Side-chain substitutions in a minibinder against the Sphingobacterium YjbR protein

The target was the YjbR protein from Sphingobacterium, with the sequence: MLTEINAYMHLKKYISFNELADLDMSIFYFKKRPFVVMDLFNEKIYFNECGLEWLRTEKQVELPVQWIRSKYLPTKNWVGLVVDSKKDDLIKQLIDEFYLATYNMLLRN

The starting minibinder had the sequence: EIEIKENIETKDRDNGKATLLRTIQGIKKEDGNKYALINQIYKIKDDDEERIILLEFKIVNGKIRSEKKKEYPLSELEEVLEIAREKLKEFLQ

Co-folded model of the target and the binder:
């Protein structure tokens, strides 16, 4: 459920957000780097693709997700999936994995 | 309708703890639209600090239209509960 996912995001350390009301989107930042984009209207969640590459190369983790792309985000640097209640656990896992990737790319020096 | 729920997210954030203390929400229907106001009150323990997070969701026809987050010292929990209750009263009128 979308409120469950948004709440999970808000509770993580170093997370801030901006609401883009004109676009029905919320952008979540890890410190000052865009980390997750929530498409509130279409109920989709997008992760920064740099985190996916880090997970693949540095941690050698395969994520069993058929990623989709947004036609509304200004770049092609985002991978995403549809949010529904059956995927809450998977999406929380993805949030944790991308959070770890972002942490390691930015806070490990 | 007013709903109060206990915690559903514990020990799932970076070795910190988040406890859902209250969910204060209501639903109304106007002119064929369904509106909801949800306020969730969490206690967060990060390192040696405990604080309160108030999350607000405004929902129209099942879609989130706005969300707000505000943090308070733990000592203000009763004030935060009253803030959420007053928001609900205004919403239902």
């Amino acid at each position: 459920m979308l409120t469950e996912i948004n709440a999970y995001m808000h509770l993580k350390k170093y997370i801030s957000f901006n609401e883009l009301a004109d676009l029905d989107m919320s952008i979540f930042y890890f410190k000052k780097r865009p980390f997750v984009v929530m498409d509130l209207f279409n109920e989709k969640i997008y992760f920064n693709e740099c985190g996916l590459e880090w997970l693949r190369t540095e941690k050698q983790v395969e994520l069993p997700v058929q990623w989709i792309r947004s036609k509304y985000l200004p770049t092609k640097n985002w991978v995403g999936l549809v949010v529904d209640s059956k995927k809450d656990d998977l999406i929380k896992q993805l949030i944790d994995e991308f959070y770890l990737a972002t942490y390691n790319m930015l806070l490990r020096n | 309708e007013i709903e109060i729920k206990e915690n559903i997210e514990t020990k799932d954030r970076d070795n910190g703890k988040a406890t859902l203390l209250r969910t204060i929400q209501g639903i109304k229907k106007e002119d064929g639209n369904k509106y909801a106001l949800i306020n969730q009150i969490y206690k967060i323990k990060d390192d040696d600090e405990e604080r309160i997070i108030l999350l607000e969701f405004k929902i129209v026809n099942g879609k989130i239209r706005s969300e707000k987050k505000k943090e308070y010292p733990l000592s203000e929990l009763e004030e935060v509960l009253e803030i959420a209750r007053e928001k609900l009263k205004e919403f239902l009128q």

All structures and binding effects described here were predicted by computation, and none was measured.

Given F57Y+E67Y, the first mutant was expected to bind less well than the starting design, which remained the baseline. Binder Phe57 had rested against target Thr3 and Asn6, while Glu67, on the next strand, had hydrogen bonded to target Asn6, His10 and Ser26. The mutant could not be placed reliably on the target. A tyrosine may have been too bulky for the polar site around position 67, but the two substitutions were not tested separately.

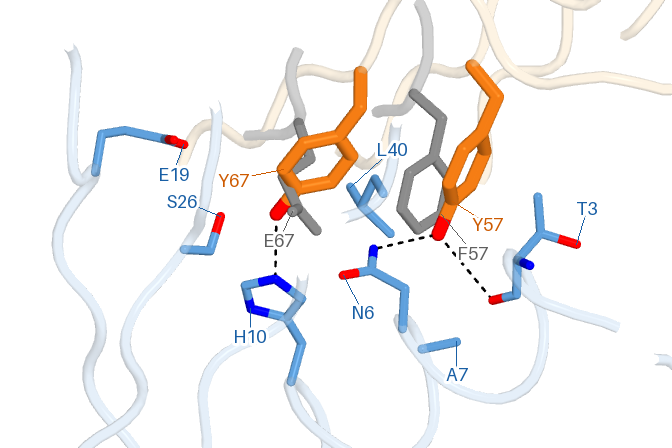
E67Y and F57Y near target Thr3, Asn6, His10 and Ser26, with old side chains in gray, new ones in orange and target residues in blue. These views use one predicted model apiece and draw its polar contacts as dashes; only those that persist from model to model count as bonds in the text.

Once Y42V was introduced, the predicted interaction weakened sharply. Tyr42, on the binder's third strand, had lain against Leu11 of a target helix, and with valine no dependable complex emerged. Valine suits a strand, but it probably lacked the reach and surface to replace the ring.

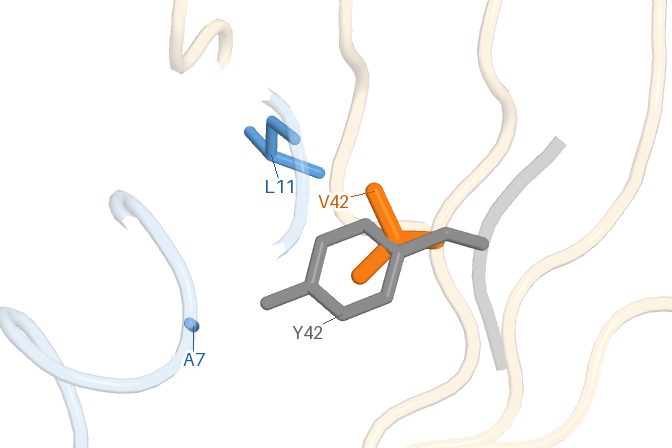
Y42V beside target Ala7 and Leu11.

R13S+E67D was flagged for a predicted loss of affinity. In a binder loop, Arg13 had touched target Leu11 and Lys12 and hydrogen bonded to the Leu11 backbone. The mutant's binding mode was uncertain. Serine may have given up the loop contacts, and aspartate, one methylene shorter than glutamate, may have struggled to reach target Asn6 and Ser26.

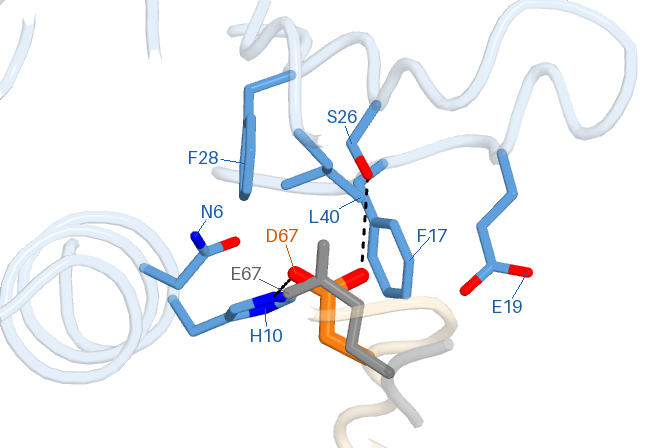
E67D among target Asn6, His10, Phe17 and Ser26.

Applied to the starting design, D12I+Y42V was predicted to be highly detrimental to binding. Binder Asp12 had formed a backbone hydrogen bond with target Tyr8, whose fate was unclear without a reliable model. Since Y42V alone had caused a large loss, the result said little about isoleucine in the loop.

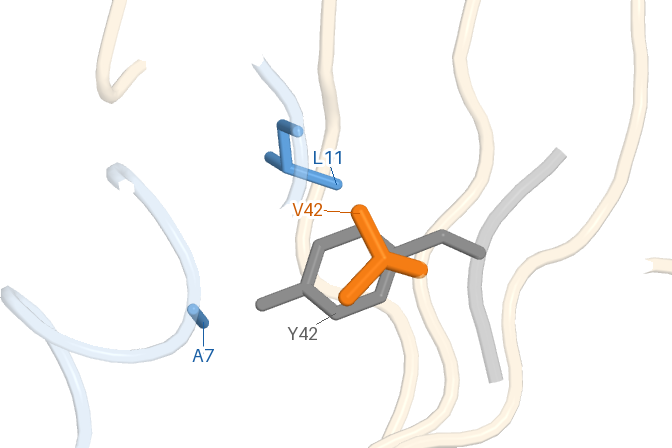
The Y42V substitution of the double mutant, with target Ala7 and Leu11.

Introducing R13F left the computed affinity about the same, and the baseline was kept. Binder Phe13 lay against target Tyr8 and Leu11 but lacked arginine's hydrogen bond, and binder Asp14 now sat near the like charge of target Asp96. The new nonpolar contact may have roughly offset these costs.

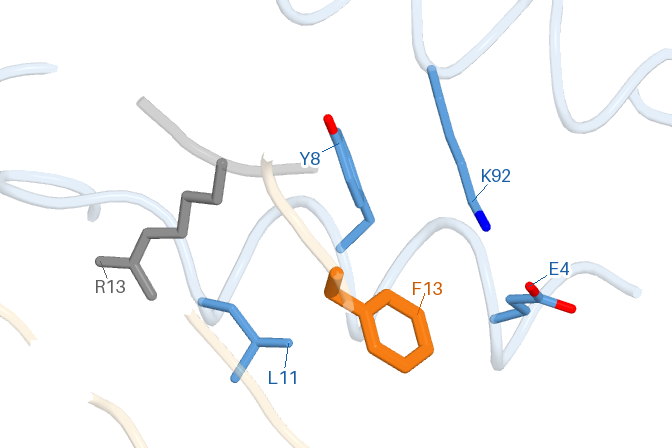
R13F, with the old binder laid onto the new pose, near target Glu4, Tyr8, Leu11 and Lys92.

With E9R+A18L, the mutant was expected to fall far short of the baseline in binding. In the binder's loop, Glu9 had been close to target Glu4, and Ala18 had touched target Leu11. Reversing the charge could in principle have relieved a repulsion, whereas leucine may have crowded Leu11, but no trustworthy structure was available to apportion the loss.

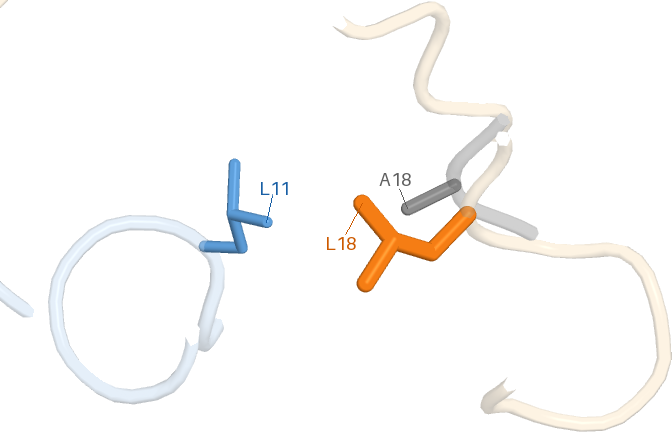
A18L next to target Leu11.

Once R65K was made, the modelled interaction strengthened, and this mutant became the baseline. Lys65, on the binder's fifth strand, kept the salt bridge that arginine had made with target Asp24, while binder Arg13 gained one with target Glu4. Lysine's compact charged group may have suited Asp24 better, although the local contacts did not explain the gain.

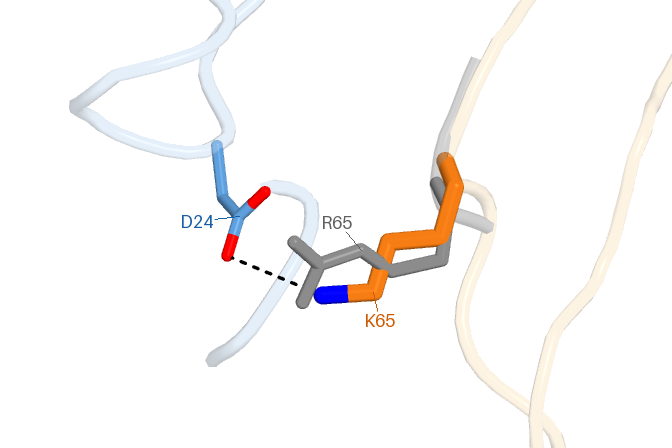
R65K opposite target Asp24.

A18Y drew a prediction of lower affinity and was not retained. Binder Tyr18 preserved the contact with target Leu11 and added a hydrogen bond to its backbone, so the contacts alone did not account for the loss. Accommodating a large ring may have strained the loop.

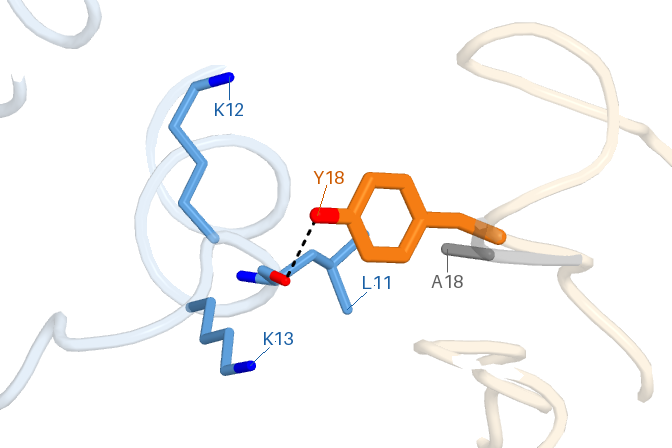
A18Y alongside target Leu11, Lys12 and Lys13.

Applied to the baseline, R13V+E67Q was predicted to benefit binding, and both substitutions were carried forward. Binder Gln67 retained glutamate's hydrogen bonds to target Asn6, His10 and Ser26, its contact with Phe17 and its backbone hydrogen bond with Glu19. The neutral amide also fitted against Asn6 and no longer placed a negative charge beside Glu19. Binder Val13 exchanged the salt bridge to target Glu4 for nonpolar contact with Tyr8 and Leu11. Elsewhere, binder Asp14 gained a hydrogen bond to target Tyr8, and binder Asp46 paired with target Lys13. Relief of repulsion was a plausible contributor, though neither substitution was isolated.

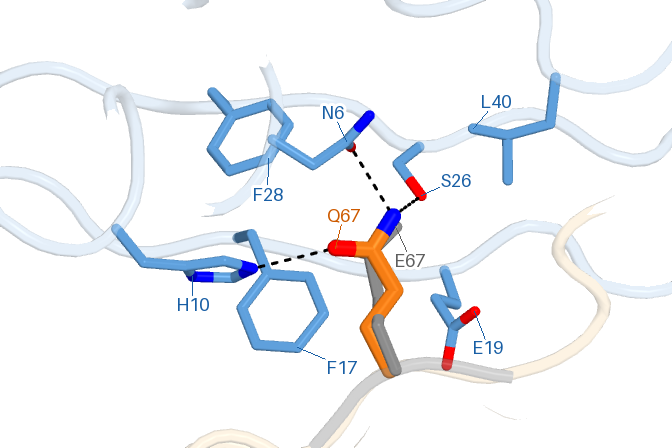
E67Q surrounded by target Asn6, His10, Phe17, Glu19 and Ser26.

Introducing K65R+Q67M greatly lowered the predicted affinity. No convincing bound arrangement was found. Methionine could not have reproduced the amide's hydrogen bonds to target Asn6, His10 and Ser26, and arginine reversed the earlier favorable change opposite target Asp24, so both may have contributed.

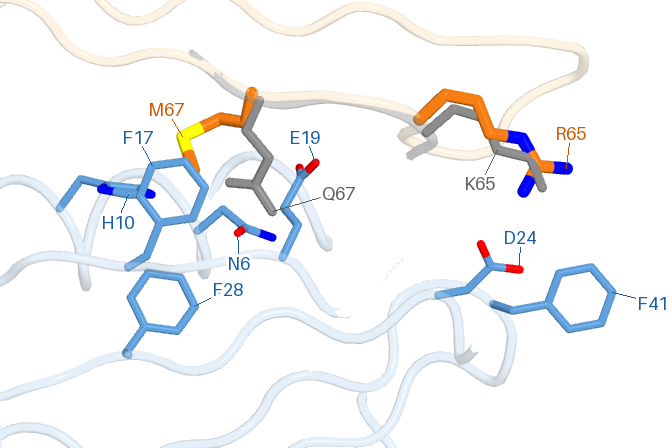
Q67M and K65R with target Asn6, His10, Phe17, Glu19 and Asp24.

Given A18D+I64L, the mutant was expected to surpass the baseline in binding, and it took the baseline's place. Leu64, on the binder's fifth strand, covered target Leu2, Thr3 and Leu40 as isoleucine had, and binder Asp18, like alanine, only grazed target Leu11. Binder Asp14 left target Tyr8 and Lys12 to lie against Lys92, near the acidic Glu4 and Asp89. Either a better fit of leucine on this largely nonpolar patch or the altered loop contacts could have been responsible.

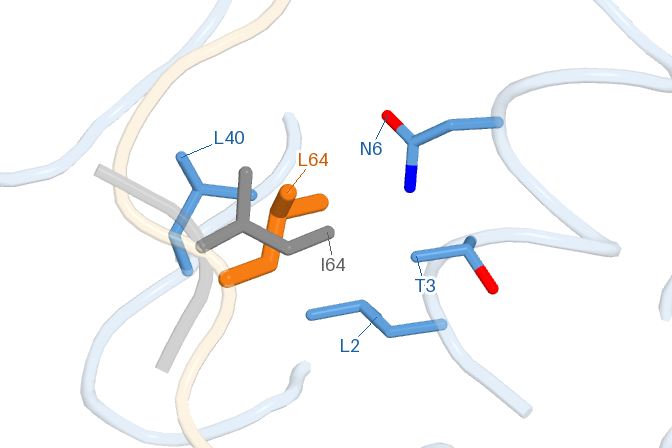
I64L against target Leu2, Thr3, Asn6 and Leu40.

Once V13Y+D18M was introduced, the computed interaction became much weaker. Binder Val13 had touched target Leu11, whereas Tyr13 found no lasting partner. Binder Met18 and Ile44 now leaned on Leu11, but binder Asp14 lost its contact with target Lys92. The larger side chains may together have displaced the loop.

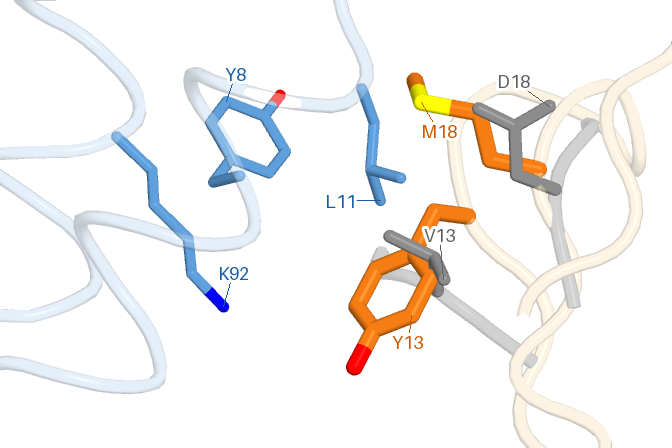
V13Y and D18M near target Tyr8, Leu11 and Lys92.

Y42I was flagged for a large predicted drop in affinity. Binder Tyr42 had spanned target Ala7 and Leu11, but isoleucine reached only Leu11, and the binder loop lost contact with target Tyr8 and Lys92. Together with Y42V, this suggested that a branched aliphatic side chain could not cover the helix as the long aromatic one did.

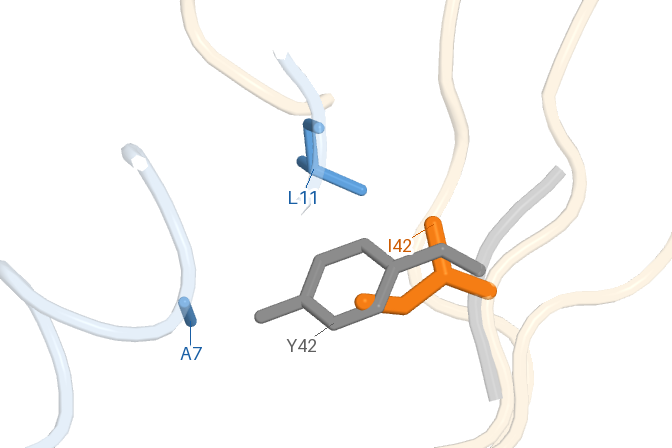
Y42I facing target Ala7 and Leu11.

Applied to the same baseline, Q67N was predicted to be severely detrimental to binding. Binder Asn67 still hydrogen bonded to target His10 and, through the backbone, to Glu19, but lost Asn6, Ser26 and Phe17. Because the amide was conserved and only a methylene removed, the result pointed to side-chain length as a requirement of this site.

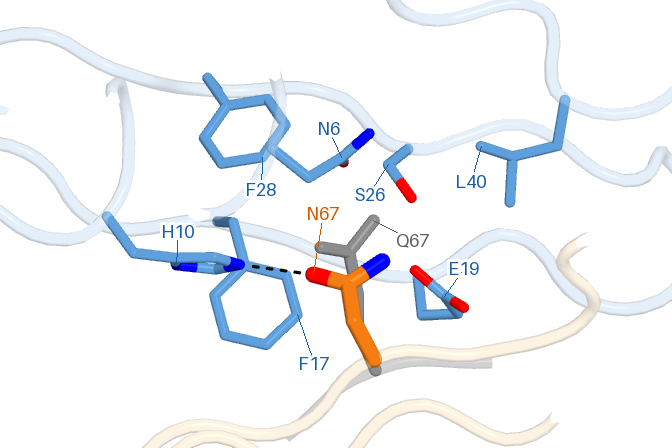
Q67N amid target Asn6, His10, Phe17, Glu19 and Ser26.

Introducing K63R kept the predicted affinity roughly level, and it was not adopted. At this position on the binder's fifth strand, both lysine and arginine hydrogen bonded to the backbone of target Phe41, so either donor appeared adequate. Binder Asp46 gained contact with target Lys13, while binder Tyr42 lost contact with target Ala7, suggesting that Ala7 alone did not explain the value of the tyrosine.

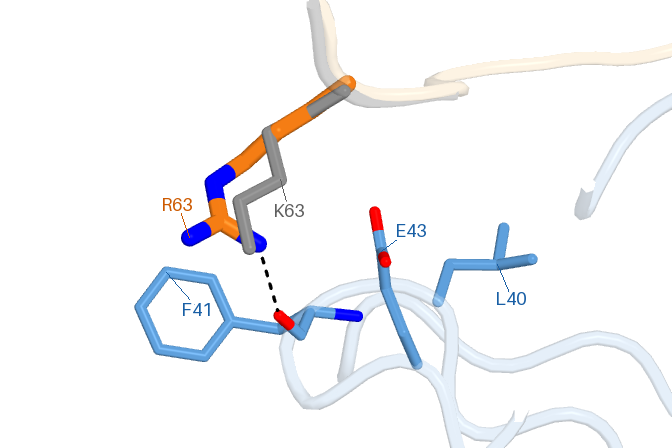
K63R beside target Leu40, Phe41 and Glu43.

Given D18N, the mutant was expected to bind more weakly than the baseline. Binder Asn18 made fuller contact with target Leu11 than aspartate had, but binder Val13 lost its own hold on that residue. Binder Asp46 paired with target Lys13, and binder Asp14 was no longer near like charges, yet these changes evidently did not compensate. Removing the charge may have shifted the loop unfavorably.

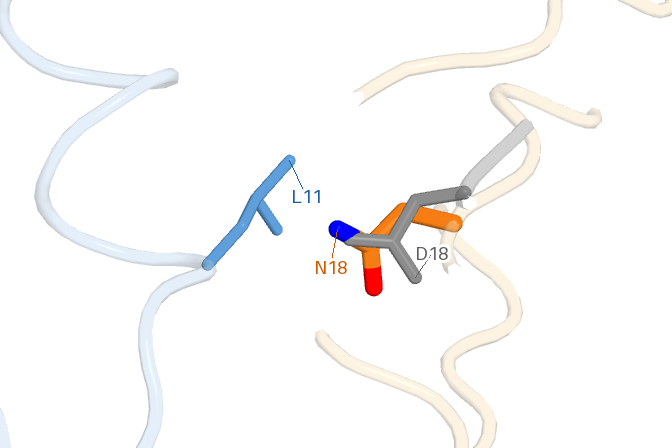
D18N next to target Leu11.

Once G62P was introduced, the modelled interaction weakened, and the baseline again stood. Glycine and proline in this binder loop both only brushed target Glu43, but contacts with target Ala7, Tyr8 and Lys92 were lost elsewhere. Proline's restricted backbone may have changed how the binder was seated.

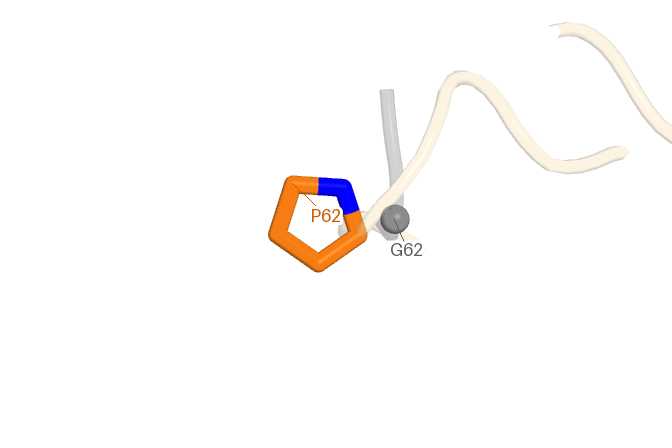
G62P in the binder, with no target residue close enough to be drawn.

The best design overall carried R13V+A18D+I64L+R65K+E67Q and was predicted to bind far better than the starting design, with a confidently modelled interface. Its sequence was: EIEIKENIETKDVDNGKDTLLRTIQGIKKEDGNKYALINQIYKIKDDDEERIILLEFKIVNGKLKSQKKKEYPLSELEEVLEIAREKLKEFLQ

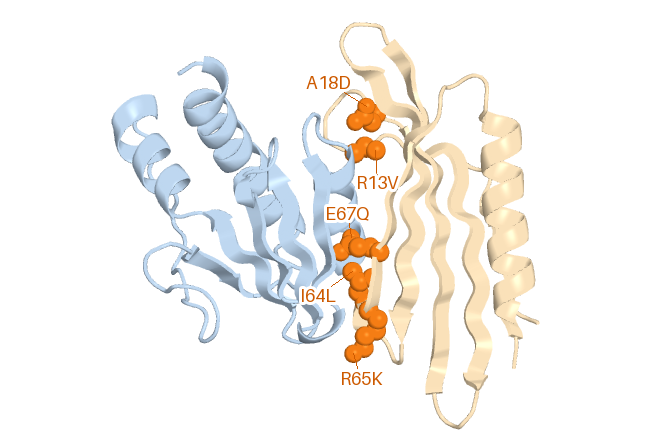
The whole final complex, with the target in pale blue, the binder in pale orange and the side chains that differ from the start as orange spheres.

Taken together, the predictions favored a binder whose strands covered the target helix bearing Thr3, Ala7, His10 and Leu11 with nonpolar and aromatic side chains, here Tyr42, Ile53, Leu55 and Phe57. At binder position 67 they favored a polar side chain long enough to reach target Asn6, His10 and Ser26, with neutral glutamine probably preferable beside target Glu19. Lysine was preferred to arginine at binder position 65, opposite target Asp24, whereas either served at position 63. The best design also set its Leu64 against target Leu2 and Leu40 and its Val13 against target Leu11, although each arrived with another substitution. Polar contacts completed the interface, from binder Asp14 and Asp47 to target Lys92 and Lys13, respectively, and from binder Lys69 to the target backbone.

The predictions disfavored valine or isoleucine in place of binder Tyr42, a shorter or nonpolar side chain at position 67, and proline at position 62. At position 18, the retained designs had alanine or aspartate, and every mutant with a bulky residue or asparagine there fared worse, even when it made additional contact with the target.